# Mutating a nanobody against holo-[acyl-carrier-protein] synthase

The target was holo-[acyl-carrier-protein] synthase from Clostridium tetani.

Target sequence: MILGIGIDIIEIIRIKNAIERNSKFMKRVFTEKEIKYFEKINFRHESIAGRFAAKEAIVKALGTGFRNMKITDIEVINDKVGKPLVELKGGALEKIKVYKDVKIHLSISHNRDNAIAYSIIEGECI

Starting nanobody, numbered sequentially rather than by an antibody scheme: QVQLVESGGGLVQPGRSLRLSCAASGYISFLDKFAWYRQAPGKQRELVASIDSFGDADYADSVKGRFTISRDNGKNTVYLQMNSLKPEDTAVYYCNVDDDEYWGQGTQVTVSS

A model of the two together, with the target as the first chain:
Amino acid sequence: MILGIGIDIIEIIRIKNAIERNSKFMKRVFTEKEIKYFEKINFRHESIAGRFAAKEAIVKALGTGFRNMKITDIEVINDKVGKPLVELKGGALEKIKVYKDVKIHLSISHNRDNAIAYSIIEGECI
Amino acid sequence: QVQLVESGGGLVQPGRSLRLSCAASGYISFLDKFAWYRQAPGKQRELVASIDSFGDADYADSVKGRFTISRDNGKNTVYLQMNSLKPEDTAVYYCNVDDDEYWGQGTQVTVSS
């Protein structure tokens, strides 16, 4: 059954400004694996904005906001063909432990000005 | 969609302390900042302090060293510890979330003998 849905849209310029304003923004928002991915794509702002929107969409789908979790508890990595995969850690993982067979679906898109992400979380009651 | 509820205001003597709280409901983006503004009668609303999701804070010169903003991301709550209060701190204090769309209803702080 669907446990939650979340959508987020973010202006790419807001991400650019956040990176420029705070030199630690990347390390505070993204995991080391995610940062290594961004290095391979020369820190393209639209891609960073898409992964930020993905985290926000997943948090919305979890239904509790950032209560008792960190934004780095959500890790979005690519497989070999470029498909994004979601891994929950720490406090985010704790929120889904009351369910079984949890699947997190994610779609990311952007244009010149905005990035959007959509997430559906499926699972079964225990 | 976001609602902000301030509390902790009151009447106090000069030199005393108050702690304001602002509880947020709804979704707060990781990029959104919490802020405290104040407005005295007949004056423009002014920024007092702001804090981002990382805990990095900025203060107006008039309150620096006396006021401390803090944030509890786990409770979606922001605080303003106000020490060494002066009569010029008398105002309605408003909680705000960055982008100017979401404001609380305000809590009165009165500093008087």

Every structure and outcome described here was computed, and none was measured in a laboratory.

## Round 1: L31I

The mutation L31I replaced a CDR1 leucine that lay against target I10, R14, F25 and F52. The calculation strongly disfavored it, and the starting design remained the parent sequence. The variant could not be placed reliably on the target. Isoleucine matches leucine in size but branches nearer the backbone, so the site probably discriminated by shape.

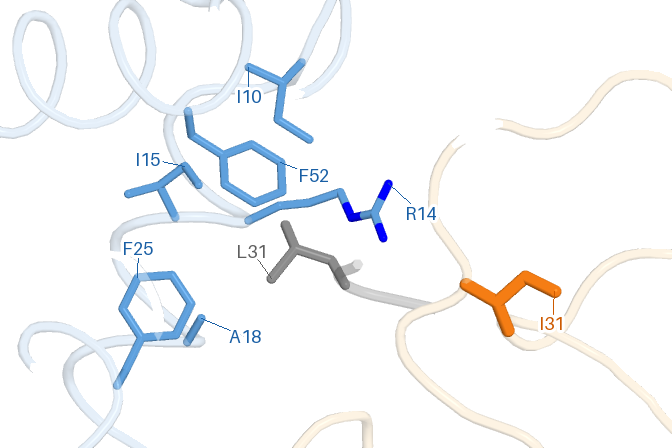
L31I laid onto the parent's pose beside target I10, R14, F25 and F52, with the old side chain gray, the new one orange and target residues blue. These views use one predicted model apiece and draw its polar contacts as dashes; a bond that most other predictions lack is treated as absent in the text.

## Round 2: F30L

Binder F30 touched target V29, F52, F66 and I71, and its backbone hydrogen-bonded to target E56. With leucine there, predicted binding was stronger, and F30L entered the parent sequence. L30 kept all these contacts except V29. Elsewhere, binder A24 lost its backbone bond to target R67, and binder Y27 left target G65. The smaller, still nonpolar side chain may have seated the loop more comfortably, though the contacts alone did not explain the gain.

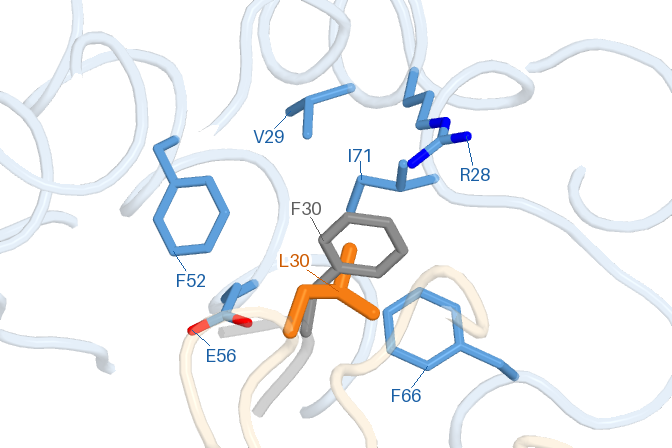
F30L among target V29, F52, E56, F66 and I71.

## Round 3: Y27W

Y27W enlarged a CDR1 ring that rested against target E56, V59, K60 and F66 and hydrogen-bonded to E56. The mutation was expected to enhance affinity and was carried forward. Tryptophan kept the same neighbors without the hydrogen bond, suggesting that broad ring surface mattered more here than the hydroxyl.

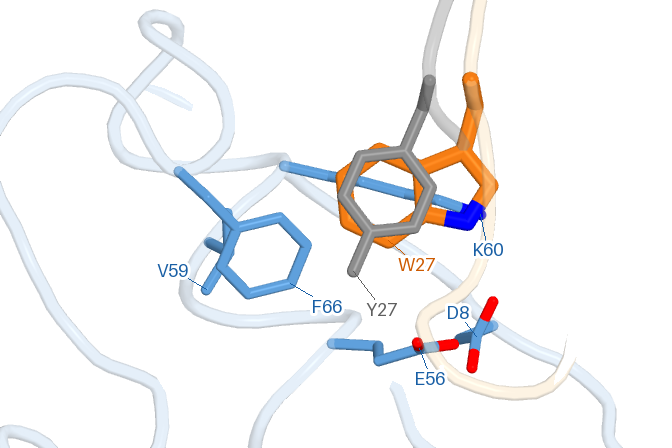
Y27W beside target E56, V59, K60 and F66.

## Round 4: S29R, L31F, F54Y and D56N

In CDR1, S29 hydrogen-bonded to target E56, while L31 now also reached target I15 and made a backbone bond to R14. In CDR2, F54 covered target F25, R28 and V29, and D56 formed a hydrogen bond with target N22 and a salt bridge with R28. Mutating all four made predicted binding much weaker, and the parent was retained. No dependable pose emerged. Crowding in CDR1 and loss of the D56 charge were plausible but inseparable causes.

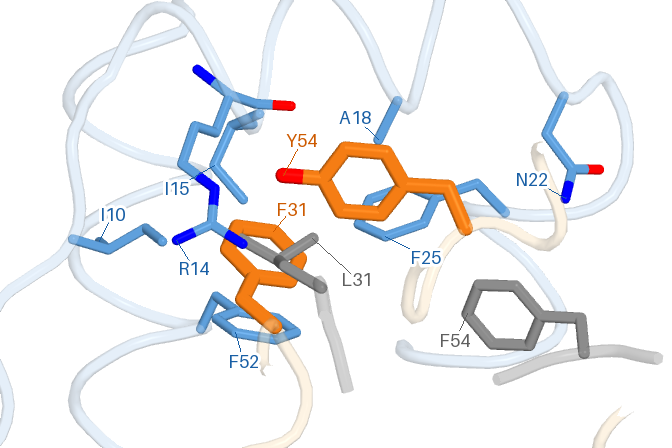
L31F and F54Y with target I10, R14, N22, F25 and F52.

## Round 5: L30M, L31M, D56Q and D98Y

These mutations replaced both leucines adjoining target F52, the aspartate paired with target R28, and a CDR3 aspartate that grazed target R14. The set was heavily disfavored and dropped. The methionines preserved the leucines' contacts, M31 added target A18, Y98 leaned on R14, and binder F54 gained a backbone bond to R28. Q56, however, lost the salt bridge and only brushed target N22. That loss, or methionine's flexibility, may have outweighed the added contacts.

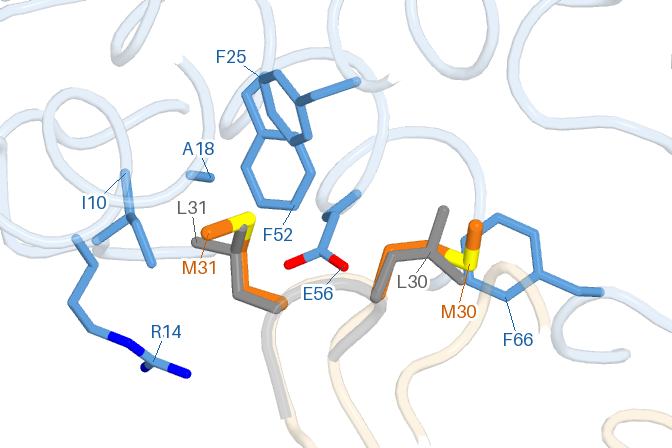
L30M and L31M near target I10, A18, F25, F52 and F66.

## Round 6: S29H, L30I, K33R and D98E

Binder S29 and L30 both bonded to target E56, whereas K33 had no lasting partner and D98 skimmed target R14. Their joint replacement was expected to reduce affinity sharply and was not kept. H29 bonded to target D8 instead and lay against I10, F52 and E56. I30 added contact with E56, while binder W27 traded its E56 packing for a hydrogen bond and reached target G65. Binder R33 approached target R21, so charge repulsion may have compounded the rearrangement around E56.

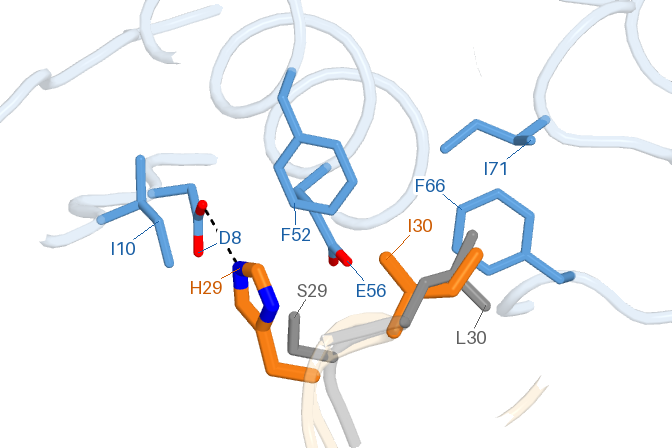
S29H and L30I with target D8, I10, F52, E56 and F66.

## Round 7: S29T

S29T added a methyl group to the serine that bonded to target E56. Predicted binding was weaker, so serine stayed. Threonine made the same hydrogen bond, leaving the result unexplained by contacts. Its branch perhaps suited the loop's conformation less well.

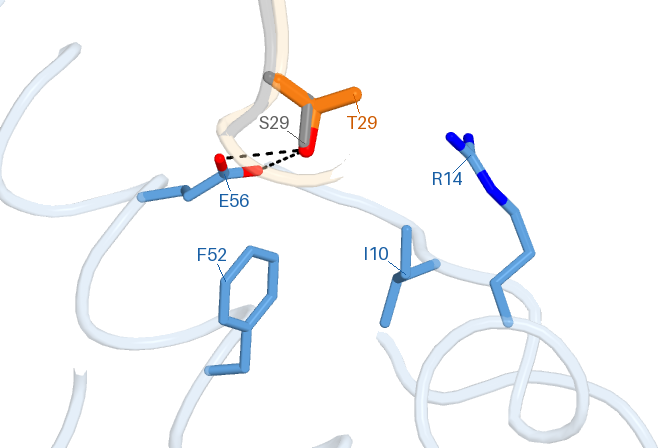
S29T beside target I10, R14, F52 and E56.

## Round 8: W27Y, S29N, L30S and K33E

This round altered the three binder residues around target E56, of which W27 and L30 also touched target F66, along with the unengaged K33. The calculation disfavored it by a wide margin, leaving the parent unchanged. Y27 and S30 hydrogen-bonded to E56, but N29 did not, and these positions no longer reached target V59, F66 or I71. Binder L31 and F54 also lost contacts. New polar bonds apparently could not replace nonpolar burial.

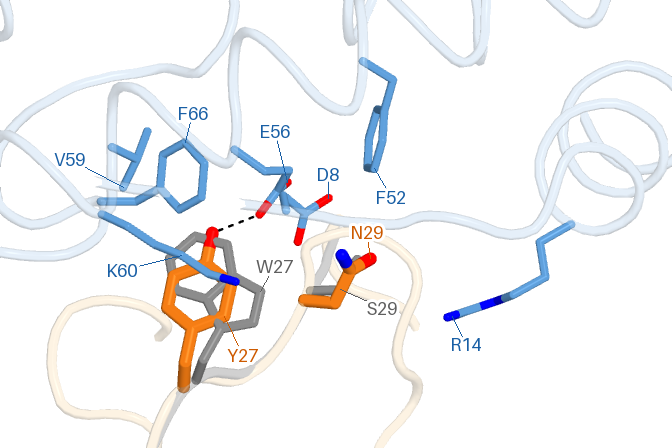
W27Y and S29N near target F52, E56, V59, K60 and F66.

## Round 9: L31W

L31W put tryptophan where leucine had nestled among target I10, R14, I15, F25 and F52. Predicted binding was far weaker, and leucine was retained. The variant found no convincing placement, probably because the rigid double ring exceeded the available space.

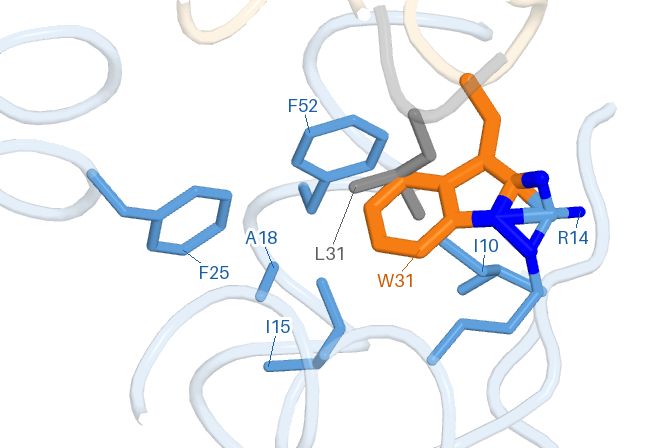
L31W among target I10, R14, I15, F25 and F52.

## Round 10: S29Q, L30V, D32Y and F54L

Binder D32 formed a salt bridge with target R14, S29 bonded to target E56, and L30 and F54 occupied largely nonpolar patches. Changing them together was expected to reduce affinity greatly, and the parent stood. The complex was too uncertain for its contacts to be read, so no single mutation could be blamed.

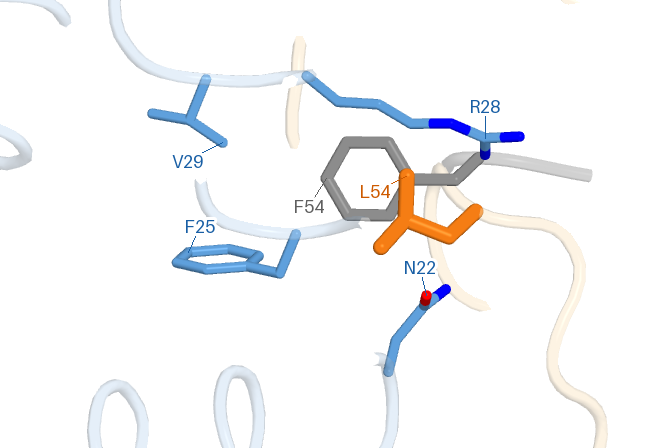
F54L with target N22, F25, R28 and V29.

## Round 11: L30T, L31I, F54P and D98T

The residues replaced were the leucines flanking target F52, the ring over target F25, and the aspartate near target R14. The combination was strongly disfavored and set aside. It gave no trustworthy pose, as with L31I alone, which may have been enough to cause the loss.

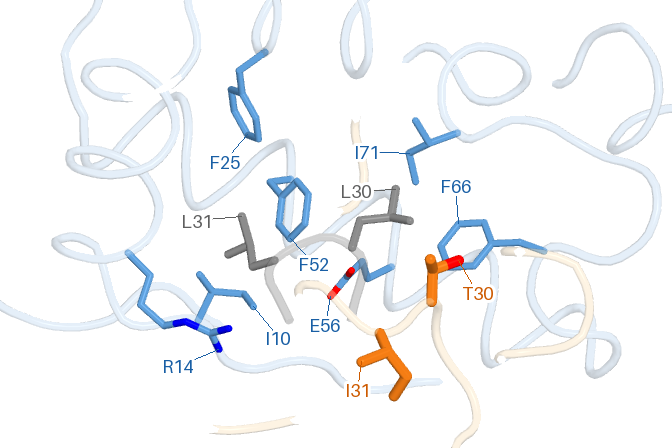
L30T and L31I laid onto the parent's pose beside target I10, F25, F52, F66 and I71.

## Round 12: L30Y, D32Y, D56Y and D98E

Tyrosines replaced binder L30, beside target F66, and D32 and D56, which paired with target R14 and R28. The peripheral D98 became glutamate. Predicted binding fell steeply, and none was adopted. Y30 reached target V29 much as phenylalanine had, and Y32 rested on R14, but both salt bridges vanished. Binder L31 also lost hold of target R14 and I15. Removing two charges facing arginines was a likely contributor.

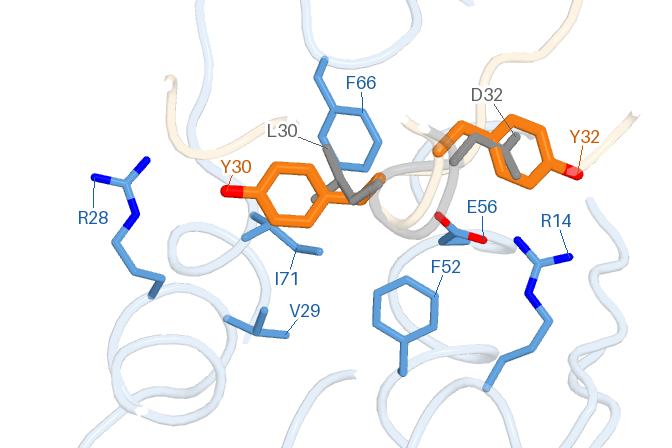
L30Y and D32Y with target R14, V29, F52, F66 and I71.

## Round 13: L30Y, L31I, D32E and F54P

This set changed the leucine pair at target F52, the aspartate bridging to target R14, and the ring against target F25, R28 and V29. The calculation greatly preferred the parent, which was kept. No binding geometry was established, consistent with the earlier variants containing L31I, although proline could also have distorted CDR2.

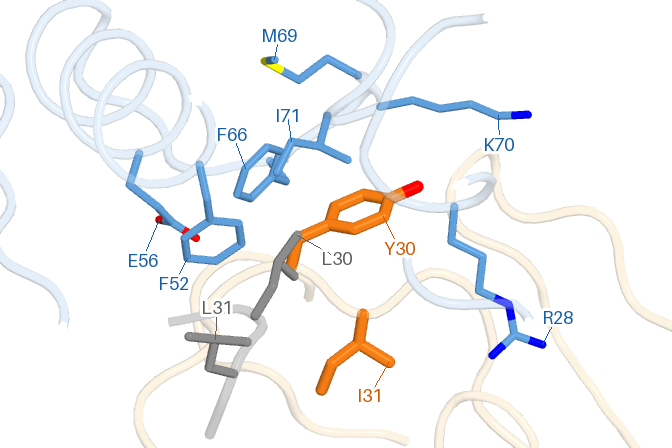
L30Y and L31I near target R28, F52, E56, F66 and I71.

## Round 14: F54G

F54G removed the side chain covering target F25, R28 and V29. It was expected to reduce affinity substantially and was discarded. Glycine made only glancing contact with target N22 and R28, and binder D52 gained a hydrogen bond to N22. That bond apparently did not compensate for the uncovered surface or a looser loop.

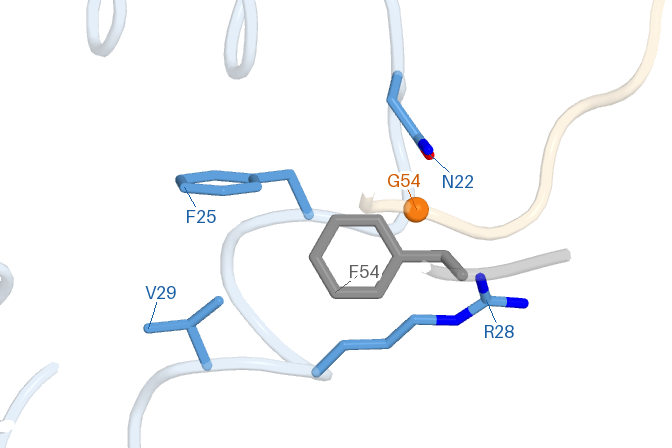
F54G beside target N22, F25, R28 and V29.

## Round 15: F54L

F54L, now alone, exchanged the same ring for an aliphatic side chain. Predicted binding was weaker than the parent's, though less so than with glycine, and phenylalanine stayed. Leucine touched target F25 and R28 and made a backbone bond to R28, but missed V29. It seemed to fill the patch only partly.

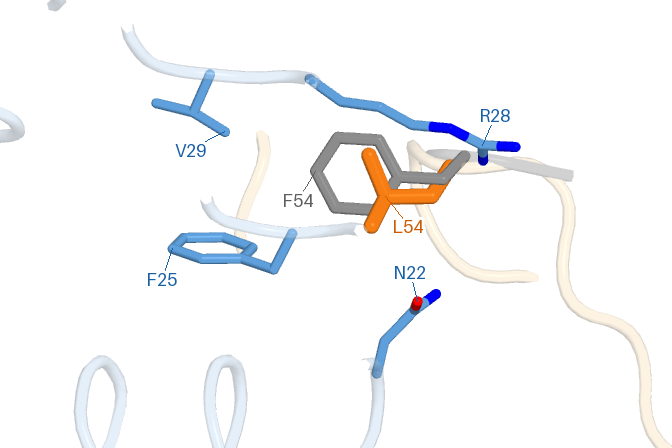
F54L near target N22, F25, R28 and V29.

## Round 16: D32W, F34M, F54W and D99E

Binder D32 paired with target R14 and F54 spanned target F25, R28 and V29, while binder F34 and D99 had no persistent target contacts. The four mutations were favored by the calculation and joined the parent sequence. W54 kept phenylalanine's partners, and M34 and E99 remained unengaged. W32 merely grazed R14, and binder L31 lost its contacts with that arginine. The larger ring at 54 may have covered its patch better, but no variant isolated its contribution.

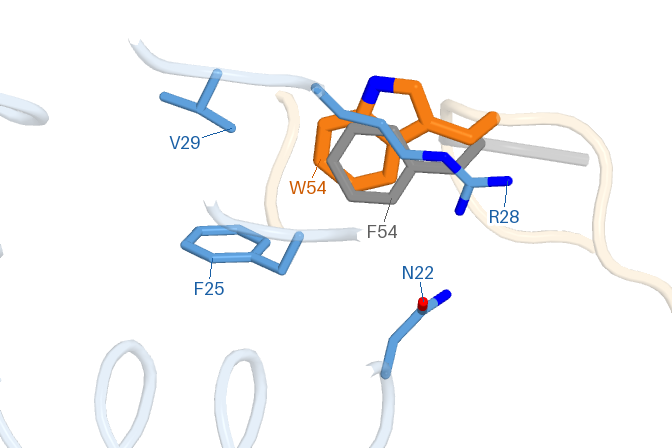
F54W with target N22, F25, R28 and V29.

## The resulting design

The best design combined Y27W, F30L, D32W, F34M, F54W and D99E. The calculation strongly favored it over the start and modelled its interface with confidence.

Final sequence: QVQLVESGGGLVQPGRSLRLSCAASGWISLLWKMAWYRQAPGKQRELVASIDSWGDADYADSVKGRFTISRDNGKNTVYLQMNSLKPEDTAVYYCNVDEDEYWGQGTQVTVSS

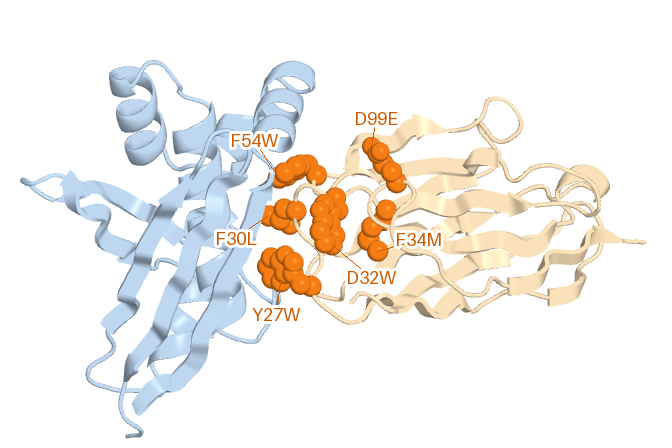
The final complex, with the target pale blue, the binder pale orange and side chains differing from the start as orange spheres.

## What this target wants from a binder

The predictions favored a closely fitted CDR1. Position 27 did best with tryptophan against target E56, V59, K60 and F66, and position 29 with a small serine bonding to E56. Leucine was preferred at 30, against target F52, F66 and I71, and at 31, against target I10, I15, F25 and F52.

In CDR2, they favored phenylalanine or tryptophan at 54, spanning target F25, R28 and V29. Acidic partners for the target's arginines completed the final model, with binder D56 bridging to R28 and D98 to R14, although neither position was tested alone. The original salt bridge from binder D32 was dispensable in that combination.

The predictions argued against branching near the backbone at 29 or 31, a bulky ring at 31, and a smaller side chain at 54. Less directly, combined mutations cautioned against polar residues at 30, loss of the charge at 56, and arginine at 33 near target R21.